Mutations in a minibinder against a stress-response A/B barrel protein

The target was a stress-response A/B barrel domain-containing protein from flowering plants (Mesangiospermae), and the sequence may be one domain of it. The site ran along a helix and its flanking loops, reaching a nearby strand.

Target sequence: MRYLIVFGWQEFNYGVELVLLIAFGKSSLDGPAEDALLALSKLTMDFPSLIVQATIGSNFNISSAEYTHGVVIRFRSTEAFQMFMNSSEYNNMWRSKFRPIVHKHLSVHFSIDPVGTELM

Starting binder sequence: QLSRLARFIRSQSQRLAARFERIVRRGSGAERRRALRRFLRQFADALAFMERKVAESGDPDARELLERAQELYRRIERFHQ

In silico complex, binder last:
Amino acid sequence: MRYLIVFGWQEFNYGVELVLLIAFGKSSLDGPAEDALLALSKLTMDFPSLIVQATIGSNFNISSAEYTHGVVIRFRSTEAFQMFMNSSEYNNMWRSKFRPIVHKHLSVHFSIDPVGTELM
Amino acid sequence: QLSRLARFIRSQSQRLAARFERIVRRGSGAERRRALRRFLRQFADALAFMERKVAESGDPDARELLERAQELYRRIERFHQ
């Protein structure tokens, strides 16, 4: 009897953190920006097989005040990250809700080391 | 410990409450009334989403937090009137 090792499940154990800094236009902060952030939040709740957690907050650091908000999304794997970021759901939402009101944004994503997860 | 759905409802409820306070603090009159009308529509849409997720989940903590969010909506709706 032979056993097949599904390679993709090993990668599933290494999470990916996405950190996104967003500069919304000032005229958008009271309505459209909140609508966009809610739409993103709802979307992260619709992909529980890909996304472990999502956090959104207002930036109150005066040294980086040009960025109005921060978003942190933890994905279950590199594959999950790629599936979400390449999905039509995410890209359509970004184009319709974020693109019209985002002045600029900066993103960083990195892998969660299995040893590093024990530091918590 | 709260489920992810419960934490989502709590977090979104807190953001909605903070947005209401900003709208009220910034002024009075016709502009505020229009802003509150738009805000109430968004809040209702958020509640509809939360209601669907809670019905699917059956999580009692999420249901309790949803009920609190619904009560907050009703209080703001009365303030708007």

The starting design, an 81-residue helical minibinder, lay against the site with its first two helices. They met the target's acidic Asp30, Glu34 and Asp35 at one end, and Leu38, Lys42, Met45 and Asp46 further along. All structures and effects on binding described here came from a structure prediction model, with no laboratory measurement.

The first step combined Arg19 to Trp, Ala35 to Arg and Phe49 to Tyr, and the design ranked higher. On the first helix, Trp19 gave up a salt bridge to target Asp35 but kept a hydrogen bond to the Asp30 backbone and lay against Asp30, Gly31 and Glu34. On the second, Tyr49 added hydrogen bonds to target Asp46 and the Lys42 backbone, while Arg35 made no lasting contact. All three mutations were carried forward, their separate contributions unresolved.

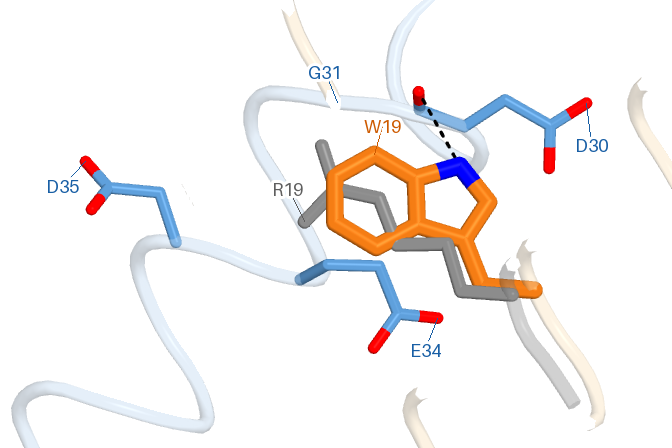
Arg19 to Trp beside target Asp30, Gly31, Glu34 and Asp35, with the old side chain gray, the new one orange and target residues blue. The close-ups each come from a single predicted structure, whose polar contacts are dashed; the text counts only contacts that most of the models share.

Changing Tyr49 to Asp ranked far lower than the best design so far, and the binder could not be placed reliably. The ring that had rested on target Lys42 and Asp46 was gone, and a carboxylate so near Asp46 was probably repelled.

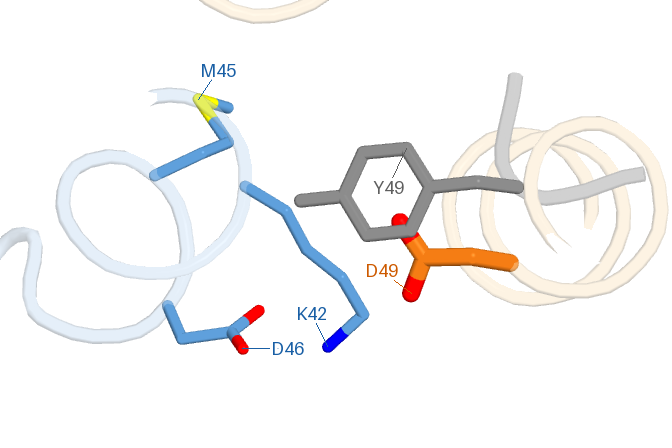
Tyr49 to Asp, with target Lys42, Met45 and Asp46.

Reverting Trp19 to Arg on its own ranked lower. Arginine kept the bond to the target's Asp30 backbone and still touched Glu34, but no longer covered Asp30 and Gly31. A broad indole ring seemed to suit this loop, where glycine leaves the backbone accessible.

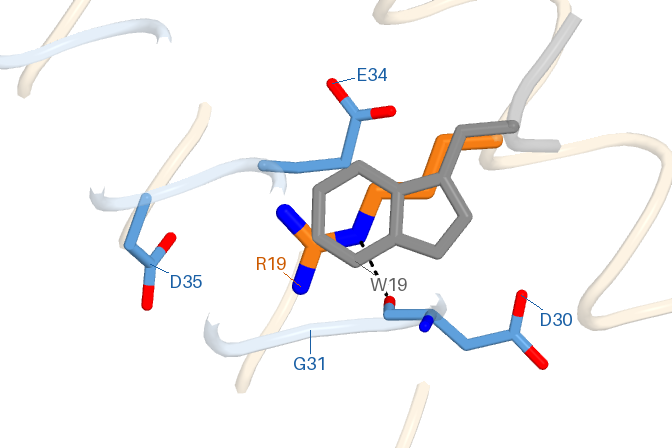
Trp19 to Arg, with target Asp30, Gly31, Glu34 and Asp35.

With Lys53 to Arg, on the second helix, the design ranked lower. Arginine preserved the salt bridge to target Asp46 and also reached Met45, touching it and bonding to its backbone. These added contacts did not explain the drop.

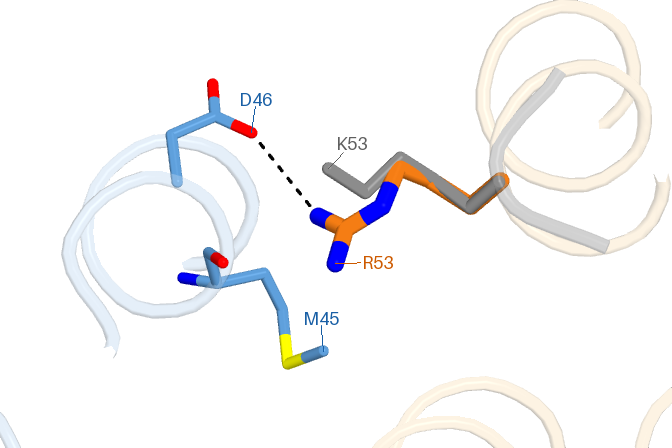
Lys53 to Arg near target Met45 and Asp46.

Arg4 to Trp, near the start of the first helix, ranked lower. Arginine had hydrogen-bonded to the backbone of target Thr44, Ile51 and Val52. Tryptophan lay against Met45 and the stretch from Ile51 to Ala54 but made none of those bonds, suggesting that packing could not replace a side chain able to donate to several carbonyls.

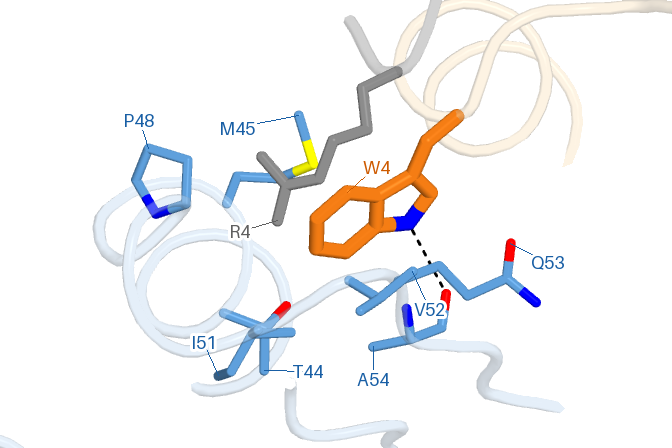
Arg4 to Trp among target Thr44, Met45, Pro48 and Ile51 through Ala54.

The next step joined Phe8 to Asp, Gln42 to Asn and Ala46 to Ile, and ranked far lower, with no dependable model of the complex. Phe8 had touched target Ser41 and Met45, Gln42 had touched Asp35, and Ala46 had touched Leu38. Putting a charge against the nonpolar Met45 was a plausible cause, though the other mutations could also have contributed.

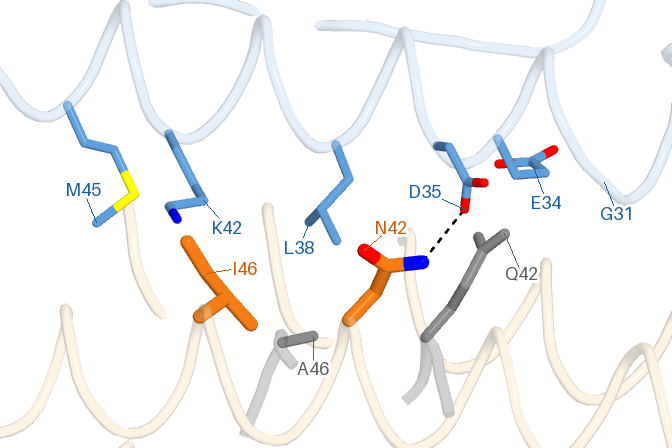
Gln42 to Asn and Ala46 to Ile, with target residues including Asp35, Leu38 and Lys42.

Phe8 to Met ranked lower. Methionine stayed against target Met45 but lost the ring's contact with Ser41. Nonpolar character alone was apparently not enough, and the flat, rigid ring may have fitted the helix surface better.

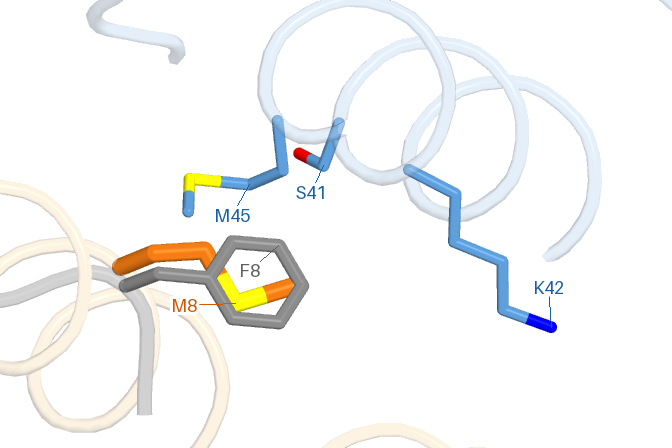
Phe8 to Met beside target Ser41, Lys42 and Met45.

Mutating Arg22 to His, late in the first helix, ranked the design lower and left its placement uncertain. Arginine had formed salt bridges with target Asp30 and Glu34. Histidine, shorter and mostly uncharged at neutral pH, was unlikely to replace them.

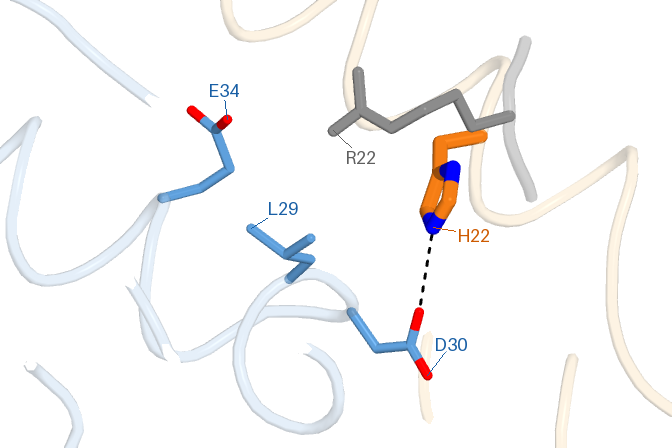
Arg22 to His near target Leu29, Asp30 and Glu34.

Gln42 to Ser, on the second helix, ranked far higher and was kept. Glutamine had only leaned on target Asp35, whereas serine hydrogen-bonded to it. Binder Arg38 also gained a salt bridge to Asp35, and Phe8 gained contact with target Lys42. The small side chain may have let the helices settle closer while placing its hydroxyl within reach of the carboxylate.

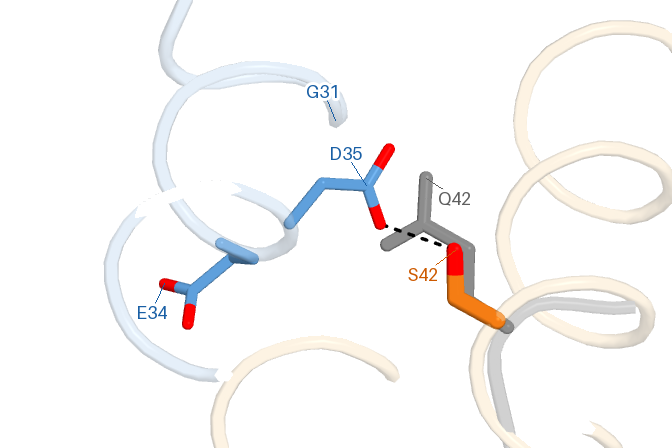
Gln42 to Ser, with target Gly31, Glu34 and Asp35.

Ser13 to Thr left the ranking essentially unchanged and was not adopted. Neither residue at this first-helix position engaged the target consistently, which fitted the neutral result.

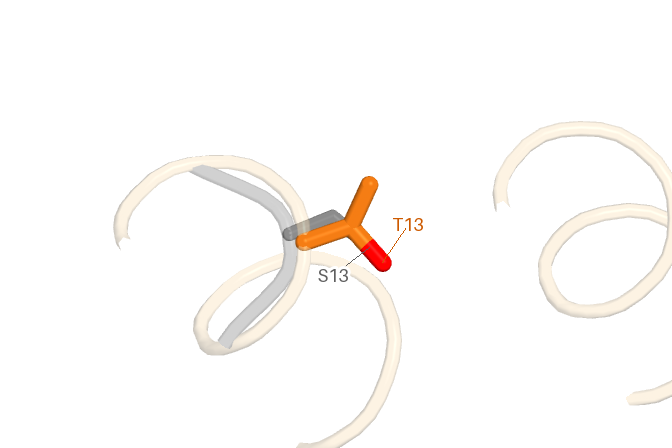
Ser13 to Thr, with no target residue near enough to draw.

Ser42 to Glu ranked far lower. The hydrogen bond to target Asp35 gave way to a negative charge pressed against that same acid, and binder Arg38 lost its salt bridge there. Repulsion, perhaps with crowding, was the likely reason.

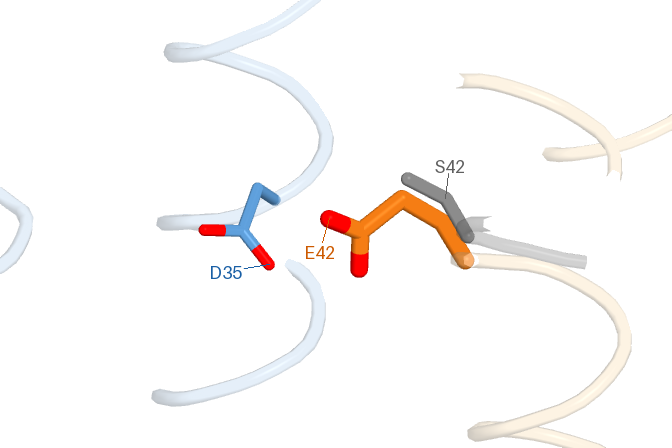
Ser42 to Glu beside target Asp35.

A step combining Glu31 to Ala, Ser42 to Ala and Lys53 to Ala ranked far lower, and no trustworthy bound arrangement emerged. Binder Glu31 had held no stable contact, but the other mutations removed the groups that bonded to target Asp35 and Asp46. Those losses probably mattered, in unknown proportions.

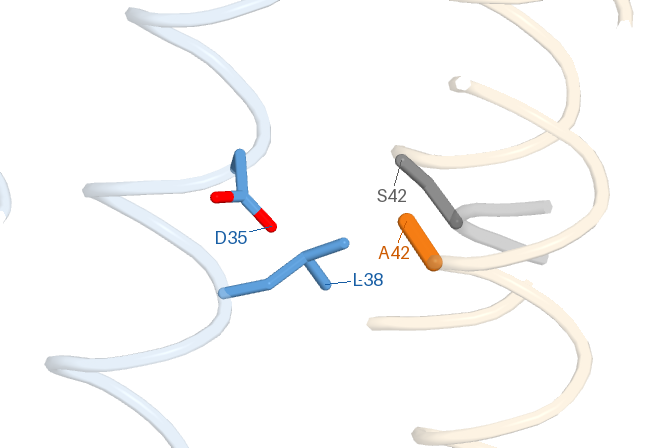
Ser42 to Ala, with target Asp35 and Leu38.

Arg38 to Tyr, on the second helix, ranked higher and became part of the best design so far. Tyrosine surrendered the salt bridge to target Asp35 but lay against that residue, while keeping contact with Gly31 and Pro32. Aromatic rings often sit well on proline and glycine, which may have outweighed the lost charge pair.

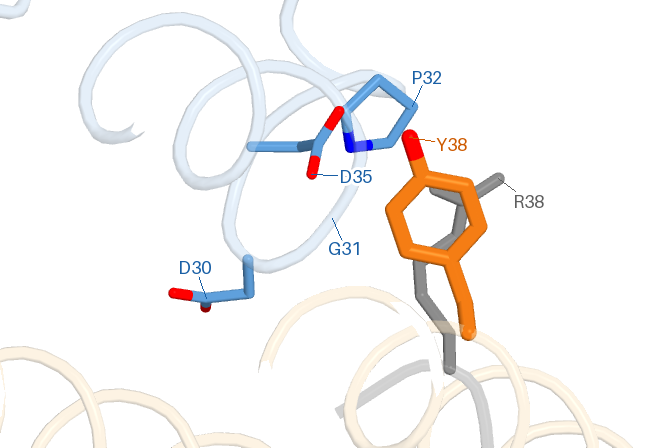
Arg38 to Tyr near target Asp30, Gly31, Pro32 and Asp35.

The design ranked lower with Ser28 to Pro, in the loop between the first two helices. Neither residue held on to the target, so the contacts offered no explanation. Proline may have restricted the turn unfavorably.

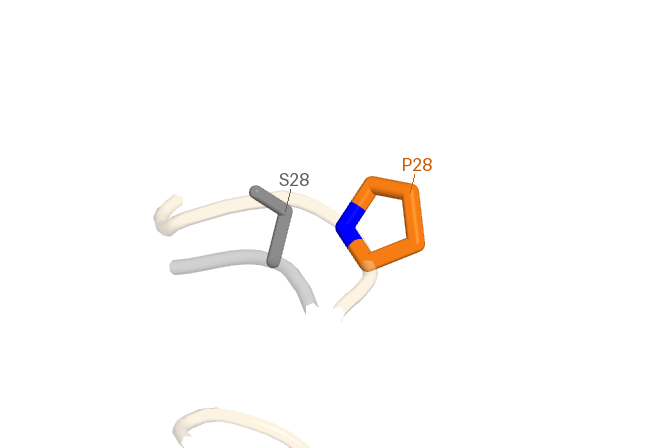
Ser28 to Pro, with no target residue close enough to show.

Trp19 to Arg, Ala48 to Glu and Tyr49 to Phe together ranked far lower. Arg19 formed a salt bridge with target Asp35 but lost the bond to the Asp30 backbone. Phe49 still rested on target Lys42 and Asp46 without tyrosine's hydrogen bonds, and Glu48 had no regular partner on the target. The result was consistent with weakening both ends of the interface, though no single mutation could be blamed.

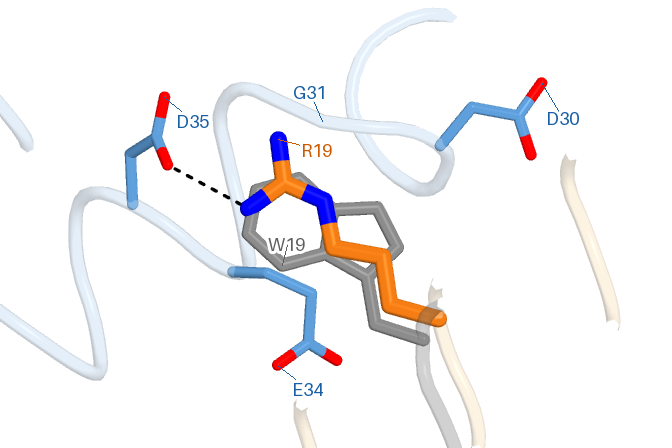
Trp19 to Arg beside target Asp30, Gly31, Glu34 and Asp35.

Combining Gln12 to Ile, Gly27 to Tyr and Glu64 to Ala ranked higher, and all three were retained. Ile12 met target Leu38 as glutamine had, now with a nonpolar side chain. In the binder's loop, Tyr27 added contact and a hydrogen bond with target Asp30, while Ala64 on the third helix stayed out of the interface. Binder Arg15 also traded its salt bridge with target Glu34 for hydrogen bonds to Ser41 and the Leu37 backbone. The credit belonged to the set.

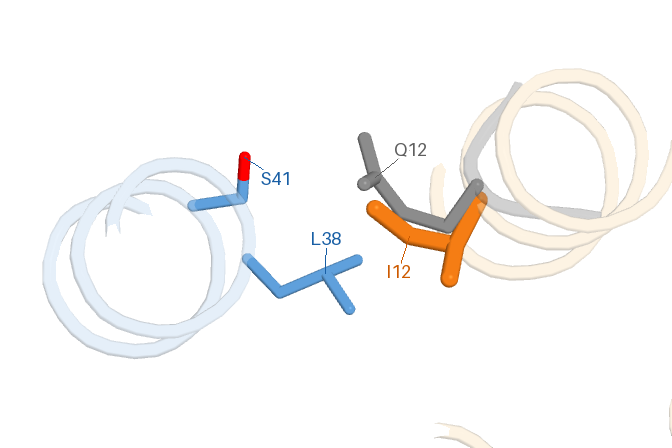
Gln12 to Ile, with target Leu38 and Ser41.

A step with Trp19 to Arg, Arg35 to Glu and Tyr38 to Arg ranked far lower. By then binder Arg35 was hydrogen-bonding to the backbone of target Leu29 and Asp30, and glutamate lost those bonds. Arg38 kept none of tyrosine's contacts, although Arg19 gained a salt bridge to target Asp35. Removing both rings while adding an acid near an acidic loop probably loosened this end of the interface.

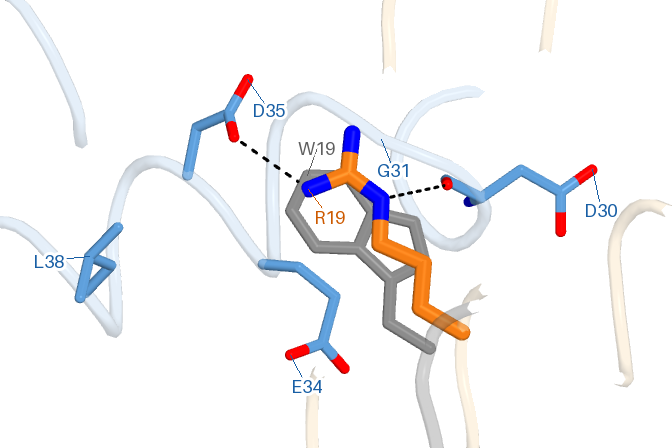
Trp19 to Arg among target Asp30, Gly31, Glu34, Asp35 and Leu38.

The best design overall carried Gln12 to Ile, Arg19 to Trp, Gly27 to Tyr, Ala35 to Arg, Arg38 to Tyr, Gln42 to Ser, Phe49 to Tyr and Glu64 to Ala. It ranked far higher than the start, and its interface was predicted with confidence.

Final binder sequence: QLSRLARFIRSISQRLAAWFERIVRRYSGAERRRRLRYFLRSFADALAYMERKVAESGDPDARALLERAQELYRRIERFHQ

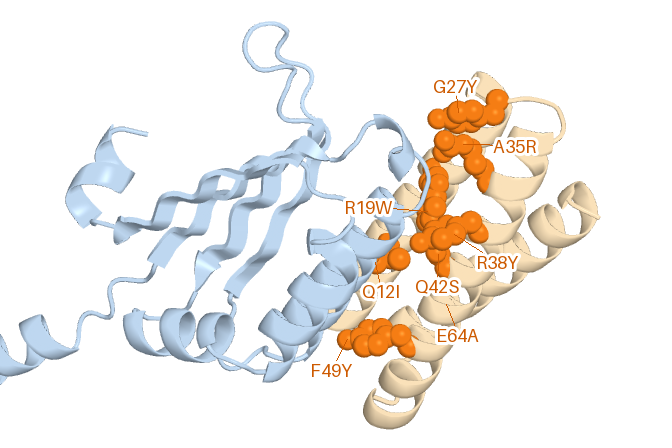
The final complex, with the target pale blue, the binder pale orange and side chains that differ from the start as orange spheres.

Around the target's acidic stretch from Asp30 to Asp35, the predictions favored aromatic rings at binder positions 19 and 38, a small hydrogen-bond donor at 42, and a long positive side chain at 22. Single mutations supported Trp19, Tyr38, Ser42 and Arg22 in those roles, so arginine was not automatically the preferred partner for this acidic surface. Binder Arg26, Tyr27 and Arg35 also engaged it, and Ile12 met target Leu38, but none of these was tested alone.

Toward target Met45 and Asp46, the predictions favored the binder's Phe8 ring, Tyr49 with its ring and hydroxyl, Lys53 for the salt bridge, and Arg4 for bonds to the target backbone. They most clearly disfavored acids at binder positions 42 and 49, facing target Asp35 and Asp46. They also went against proline at 28, methionine at 8, tryptophan at 4 and even the conservative change to arginine at 53.